# Substitutions in a nanobody modelled against an AbrB family regulator

The starting design was a nanobody (VHH) modelled against an AbrB family transcriptional regulator from Syntrophoarchaeum, possibly a single domain of it. Nothing was measured: all structures and outcomes were computed by structure prediction.

Target: MIEINRVITKKILEGGKITIPKDIIVRFNIKPNDKLKCETKGHTFIKPVIANNRITIPIEIREILKLKKGDRTDITIISKIEDFDVNLAGLMRSEKKGRKKNKQL

Starting design: EVQLVESGGGLVQAGGSLGLSCSASGLSDGSLLMGWYRQAPGKQREFVARIGWRDRTNYADTVKGRFTISRDNAKNTVYLQMNSLKPEDTAVYYCSSLSYTLREYWGQGTLVTVSS

Structure prediction before any mutation:
């Protein structure tokens, strides 16, 4: 994982796409199919870099935030995920907190 | 609404084979990662296998060489082929998904019993 921690303001294109600034692409050696961890207005997501140095804001987030083509939004590019195992630390936390306390097999 | 539905569980003799599947619905963006976990009676849930970016796979040491995870991205479905089954593989097998918004979803589980 390579930390980036850059806030950008971008216009949302067709299909929920945004263009990553070239200075960030060059500085962090971002290539097609690299995955970026991003955040916008409290919603975190991971998406691959696609053609034309773009990433897609997930449909789920765009629906919650009512984001449409032409809107401008702030996006924090948090990190580049190079060797991907979003290991299941979150799943382990869910099991510690959640309904799994009552499981007896 | 997101739903994960496992199928394929059952009773099998030691040395036998069994295939599990898990279909995910309600994920408009699909799944970033899908996997299988299992829980034997009296034990904590343990990782079995997962498949993620570019179909990269990971396996628990206890199942390597015997189990194979695969997926059909068009159907948002993950499969677990279990070969050379042992009594210690007896457990409830859970499908899991990590969405692109880093939300975790779980199926209800399917029981696999391996008899001697």
């Amino acid at each position: 994982m390579i930390e980036i921690n850059r806030v950008i303001t971008k216009k949302i294109l067709e299909g929920g796409k945004i263009t990553i600034p070239k200075d960030i692409i060059v500085r962090f050696n971002i290539k097609p199919n690299d995955k970026l961890k991003c955040e916008t207005k409290g919603h975190t997501f991971i998406k691959p870099v696609i053609a034309n140095n773009r990433i897609t804001i997930p449909i789920e987030i765009r629906e919650i935030l009512k984001l449409k083509k032409g809107d401008r939004t702030d996006i924090t590019i948090i990190s580049k995920i190079e060797d991907f195992d979003v290991n299941l630390a979150g799943l382990m936390r869910s099991e510690k907190k959640g309904r799994k306390k009552n499981k007896q097999l | 609404e997101v739903q994960l539905v496992e199928s394929g569980g059952g009773l099998v003799q030691a040395g036998g084979s069994l295939g599990l599947s898990c279909s995910a619905s309600g994920l408009s963006d699909g799944s970033l990662l899908m996997g299988w976990y299992r829980q034997a009676p009296g034990k904590q849930r343990e990782f079995v296998a997962r498949i993620g970016w570019r179909d990269r796979t990971n396996y628990a040491d206890t199942v390597k060489g015997r189990f194979t995870i695969s997926r059909d991205n068009a159907k948002n479905t993950v499969y677990l082929q279990m070969n050379s089954l042992k009594p210690e593989d007896t457990a409830v097998y859970y499908c899991s998904s990590l969405s692109y918004t880093l939300r975790e979803y779980w199926g209800q589980g399917t029981l696999v019993t391996v008899s001697s």

Numbering is sequential along each chain, not by an antibody scheme. In CDR3, binder Y100 hydrogen-bonded backbone to backbone with target strand residue I46, while T101 and R103 engaged target E60. In CDR1, D29 hydrogen-bonded to the backbone of target I59 and E60, and L33 lay against target L88. CDR2 reached target K35 through W53. Each round modified the parent, the best design up to that point. Substituted residues always belong to the binder.

Round 1. R56T, L98Y and Y100H were combined. R56 had grazed target D83 and F84, L98 had no steady contact, and Y100 rested against target K47 beside its backbone bond. The variant underperformed badly in silico and was dropped. It had no reliable pose, leaving the responsible substitution unidentified.

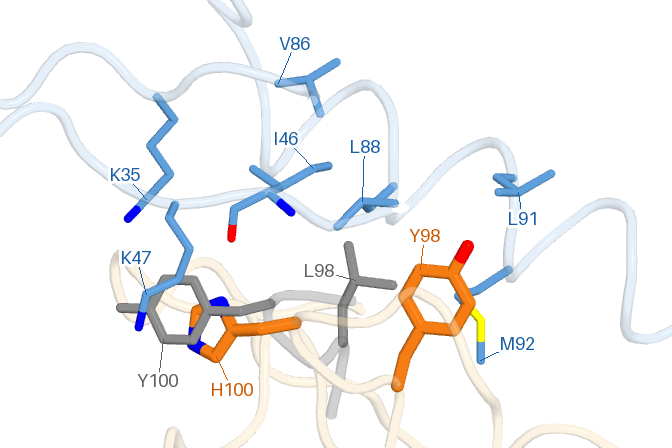
Y100H and L98Y near target I46, K47 and L88, with old side chains gray, new ones orange and target residues blue. These views use one predicted model apiece and draw its polar contacts as dashes; a bond that most other predictions lack is treated as absent in the text.

Round 2. T101L replaced a threonine that contacted target P58 and I61 and hydrogen-bonded to E60. By the model, binding became far less likely, and no dependable pose emerged. Leucine is larger and lacks a hydroxyl, so the site probably needs threonine's compact shape, its hydrogen bonding, or both.

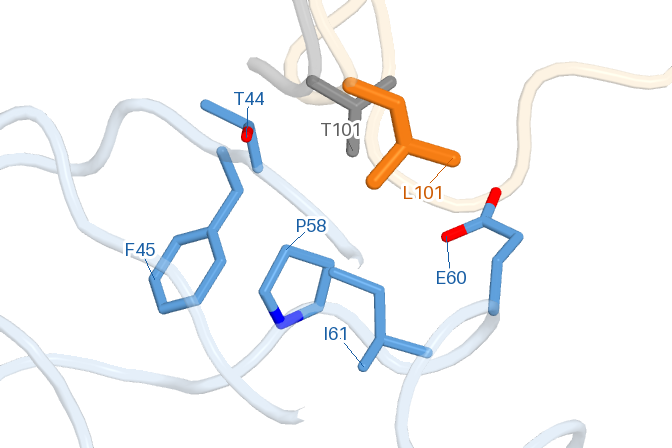
T101L beside target P58, E60 and I61.

Round 3. L33K, Y100R and E104N altered residues that lay against target L88, paired with I46 and brushed L91, respectively. The set was expected to hurt severely, and the model could not place the binder confidently. New positive charges beside nonpolar L88 and cationic K47 were plausible liabilities, though neither was tested alone.

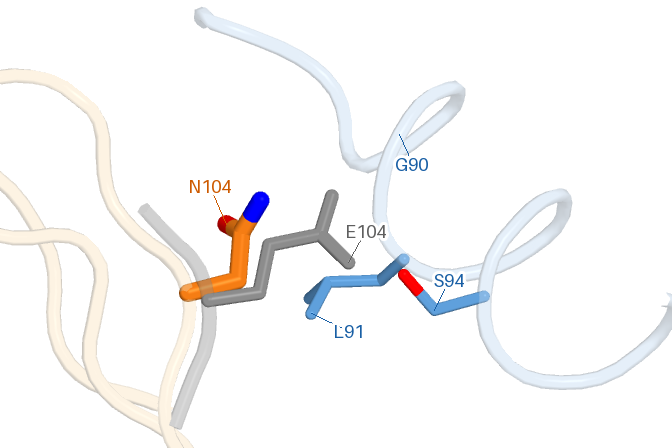
E104N, overlaid on the parent's pose, near target G90, L91 and S94.

Round 4. S28I enlarged a CDR1 residue that touched target I59. The variant performed about as well as the parent in silico and was not kept. The pose shifted and I28 reached both I59 and E60, but the added contact brought no evident benefit.

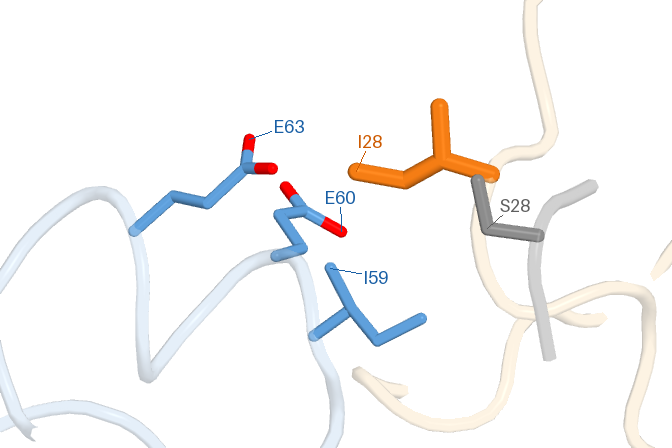
S28I near target I59, E60 and E63.

Round 5. D29F, L32D and T101N were applied together. D29 had bonded to the target backbone at I59 and E60, L32 had contacted target K35, I46 and F84, and T101 had bonded to E60. This variant was much less likely to bind, by the model, and lacked a credible pose. Losing D29's hydrogen-bond acceptors or placing a charge against I46 could have contributed, as could the change at 101.

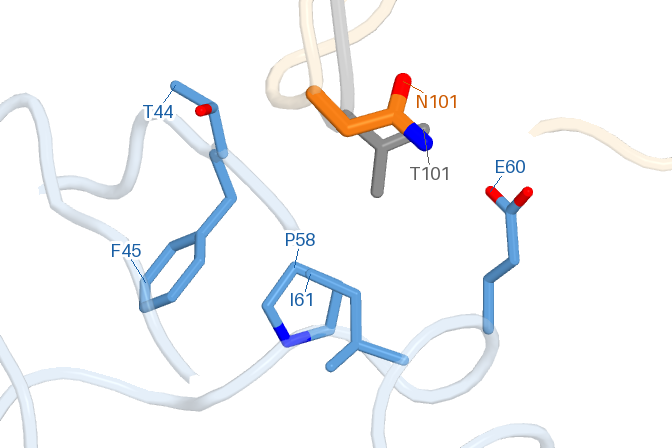
T101N, overlaid on the parent's pose, beside target P58, E60 and I61.

Round 6. W53Y changed the ring lying against target K35, while T101N again replaced the threonine at target P58, E60 and I61. The pair fell far below the parent in silico, with no settled pose. Given round 2, T101N was the likelier cause, suggesting that polarity alone could not replace threonine's shape.

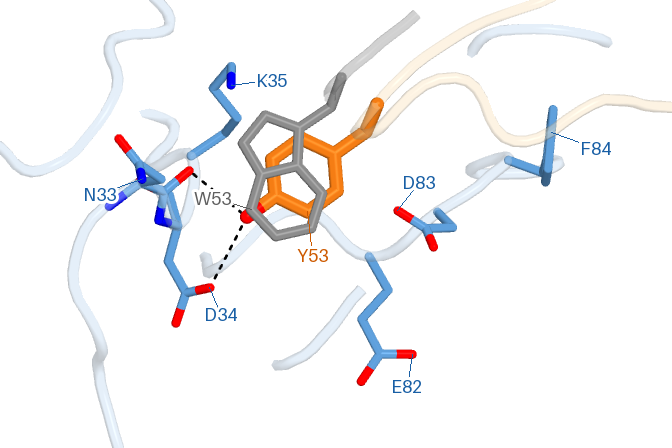
W53Y near target N33, K35 and D83.

Round 7. L32Y was paired with R103K. L32 had touched target K35, I46 and F84, and R103 had formed a salt bridge with target E60. The variant outperformed the parent in silico and replaced it. In a shifted pose, Y32 contacted K35 and I46, K103 kept the bridge, and binder R56 came near the like-charged K35. Tyrosine's broad ring may have suited the strand surface, but the two substitutions could not be credited separately.

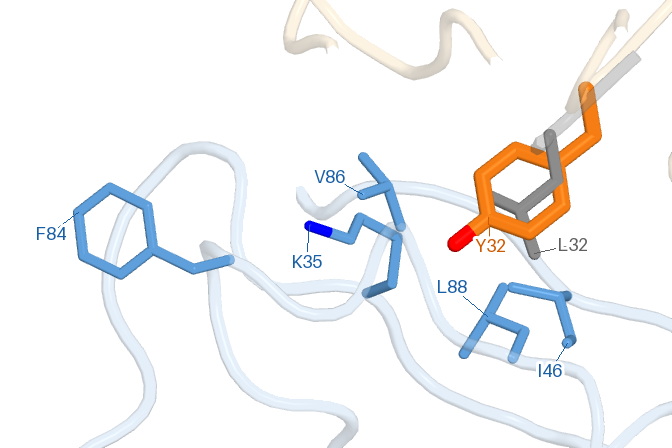
L32Y among target K35, I46 and F84.

Round 8. Y32S, R56A and Y100V shrank three side chains. Y32 had covered target K35 and I46, R56 now lay against D83 and F84, and Y100 rested on K47. Together they were expected to hurt greatly, and no trustworthy pose remained. Valine can still make backbone bonds, so lost side-chain surface was a plausible cause.

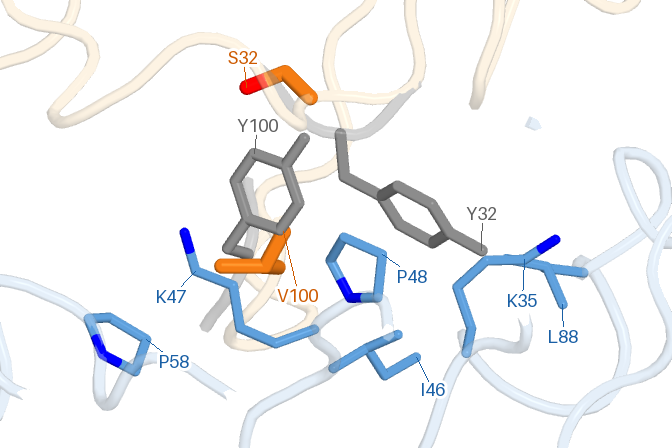
Y100V and Y32S, overlaid on the parent's pose, near target K35, I46 and K47.

Round 9. Y32R and R56M replaced the ring on target K35 and I46 and the arginine at D83 and F84. Binding was far less likely, by the model, which found no convincing pose. The pair removed one positive charge near K35 but introduced another, possibly at the expense of packing against I46.

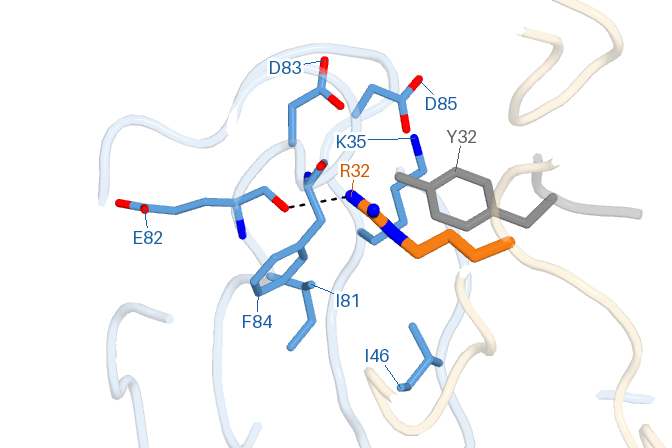
Y32R near target K35, I46 and D83.

Round 10. S28Y put an aromatic ring where serine had touched target I59. It underperformed the parent in silico and was discarded. The pose moved and Y28 only skimmed I59. Since isoleucine had been neutral, the position seemed to tolerate moderate bulk but to fit a long, rigid ring poorly.

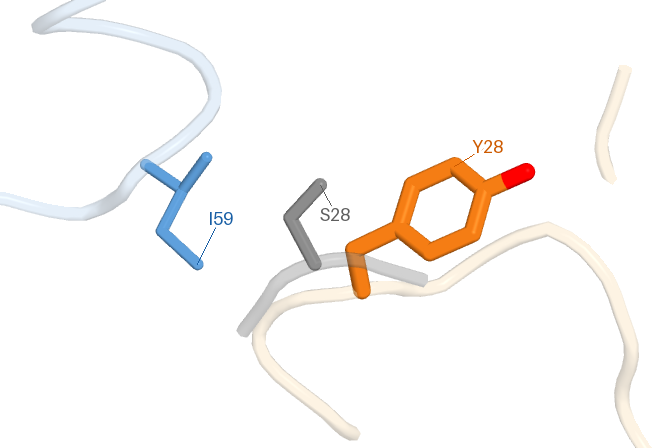
S28Y beside target I59.

Round 11. L102F altered the leucine seated on target strand residues T44 and I46. The model rated this variant far less likely to bind and gave it no firm pose. Both side chains are hydrophobic, so shape probably mattered: a flat ring may not fit where branched leucine did.

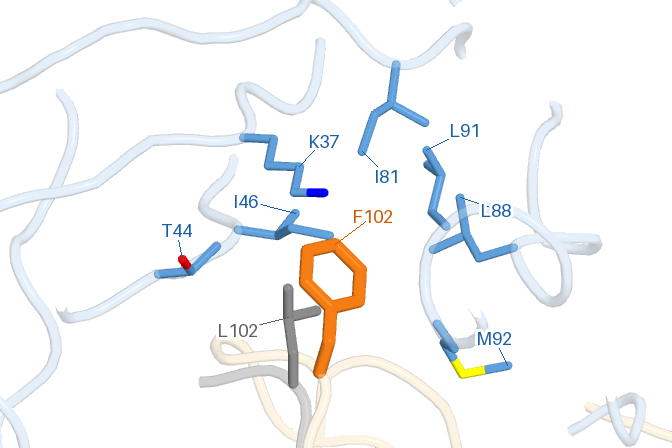
L102F, overlaid on the parent's pose, near target K37, T44 and I46.

Round 12. R56V accompanied S96A. R56 had contacted target D83 and F84 close to K35, whereas S96 had no steady partner. The pair was expected neither to help nor to hurt, and the parent stayed. In a shifted pose, V56 had no lasting contact and A96 lightly touched target L88. Either both were neutral or their effects cancelled.

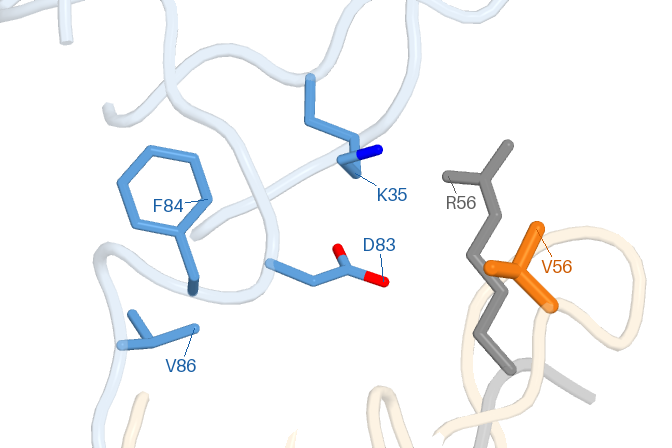
R56V near target K35, D83 and F84.

Round 13. Y100G, L102K and K103M changed the CDR3 residues that engaged target I46 and K47, T44 and I46, and E60, respectively. The variant underperformed by a wide margin in silico and could not be placed reliably. A looser backbone, a charge on a nonpolar patch and the loss of the salt bridge were all possible causes.

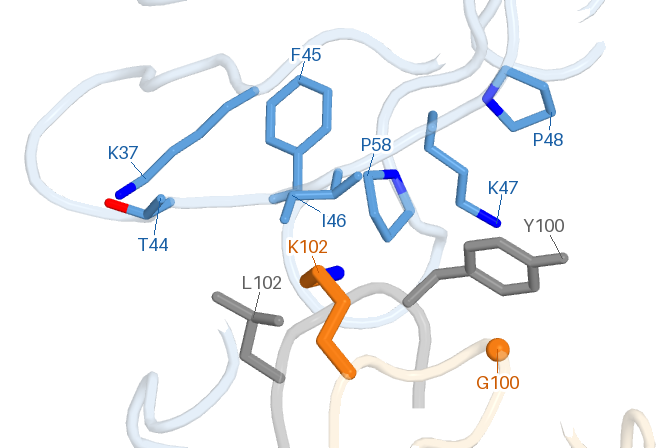
L102K and Y100G along target T44, I46 and K47.

Round 14. S96A was tested alone, at a position without steady target contact. It was more likely to bind, by the model, and became the parent. As the pose shifted, A96 and framework residue Y37 met target L88, and binder L33 gained target F84 and N87. Removing the hydroxyl probably made this surface more hospitable to leucine. The result also suggested that R56V had offset this benefit in round 12.

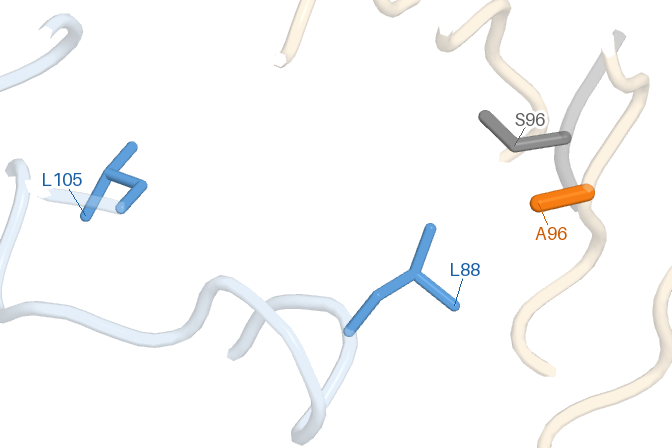
S96A near target L88 and L105.

Round 15. R56N and S97N replaced an arginine now salt-bridged to target D83 and a serine at the edge of target L88. The combination was expected to hurt substantially and yielded no secure pose. Asparagine cannot form that bridge, and a larger polar group near L88 may have added to the cost.

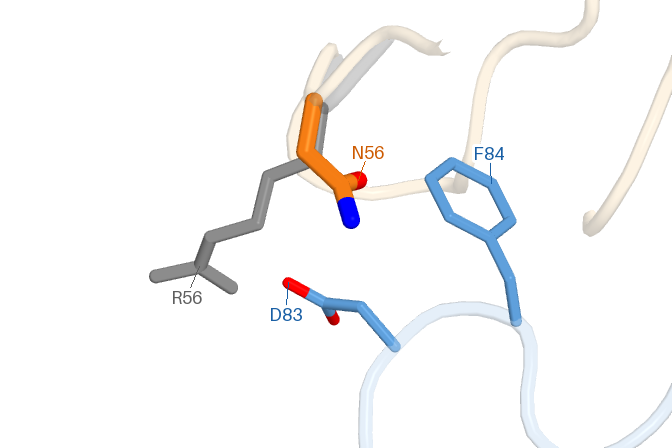
R56N, overlaid on the parent's pose, beside target D83 and F84.

Round 16. W53E and R54S were combined with the reversion K103R. W53 had contacted target K35 and P48, R54 had touched target N33, and K103 had bridged to E60. This variant outperformed the parent in silico and was carried forward. In a shifted pose, E53 kept both contacts and added a backbone hydrogen bond to D83, S54 hydrogen-bonded to K35, and R103 held the bridge. Binder Y32 also hydrogen-bonded to D83, L33 and R50 left target N87, and R56 exchanged its D83 bridge for one with E82. A less positive CDR2 plausibly suited K35, although no substitution was isolated.

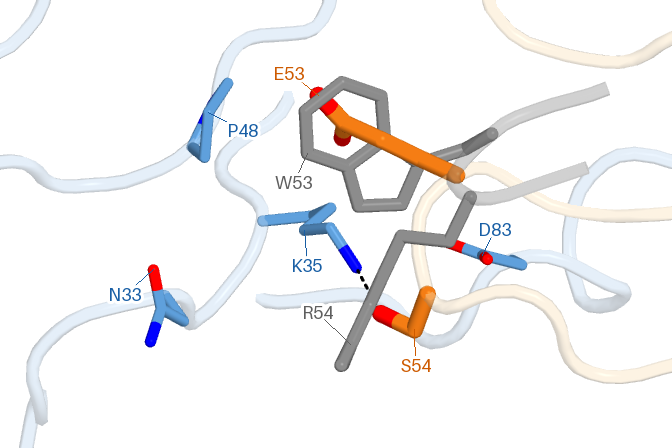
W53E and R54S near target N33, K35, P48 and D83.

Round 17. L33P and N58T changed residues lying against target D83 and V86, and against F84, respectively. The variant trailed the parent heavily in silico, without a well-defined pose. Proline may have distorted CDR1 and withdrawn leucine's packing, but N58T could not be excluded as a cause.

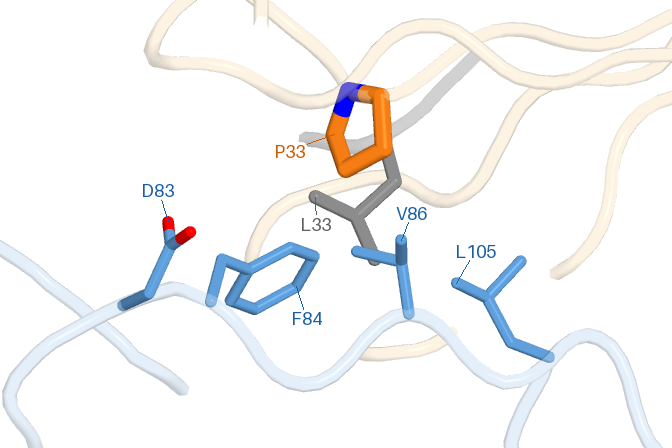
L33P near target D83, F84 and V86.

Round 18. L33Y, A96N and L102T replaced three aliphatic residues that touched target D83 and V86, L88 (lightly), and I46, respectively. By the model, binding was much less likely, and the pose was again unresolved. Each substitution added a polar group near a nonpolar target residue, which may explain the loss.

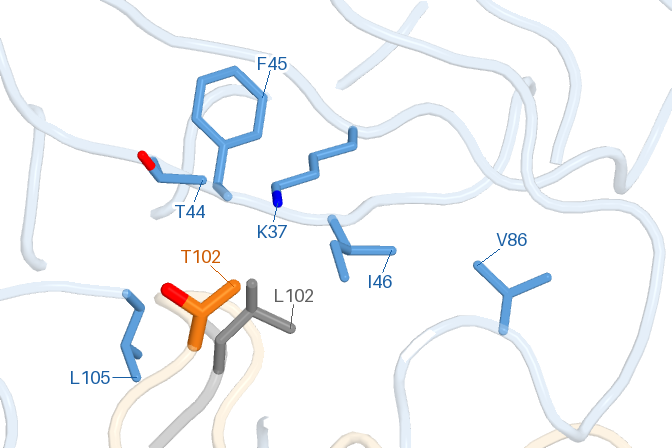
L102T near target T44, I46 and V86.

The best design overall came from round 16. It carried L32Y, W53E, R54S and S96A, far outperformed the starting design in silico and had a confidently predicted interface.

Final design: EVQLVESGGGLVQAGGSLGLSCSASGLSDGSYLMGWYRQAPGKQREFVARIGESDRTNYADTVKGRFTISRDNAKNTVYLQMNSLKPEDTAVYYCASLSYTLREYWGQGTLVTVSS

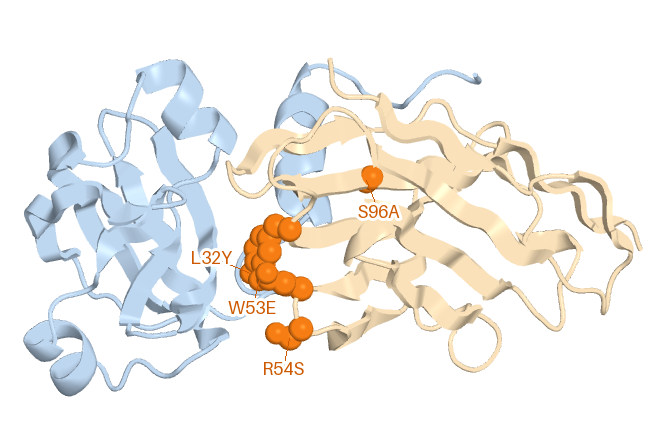
The final complex, with the target pale blue, the binder pale orange and side chains differing from the start as orange spheres.

The predictions favored a CDR3 anchored on the target's I46 strand and around E60: tyrosine at 100 pairing with I46 and resting on K47, compact threonine at 101 bonding to E60, leucine at 102 on I46, and a positive residue at 103 bridging to E60. The best design also kept D29 at the backbone of target I59 and E60. At target K35 and the E82–V86 loop, the model preferred a combination of Y32, L33, an acidic residue at 53, a small hydrogen-bonding residue at 54 and R56. Near target L88, small, nonpolar alanine at 96 was favored over serine. The clearest things to avoid were leucine at 101 and aromatic rings at 102 or 28. Replacing Y100 or L33, or adding charged or polar groups against I46 or L88, was also disfavored, though only in combined substitutions.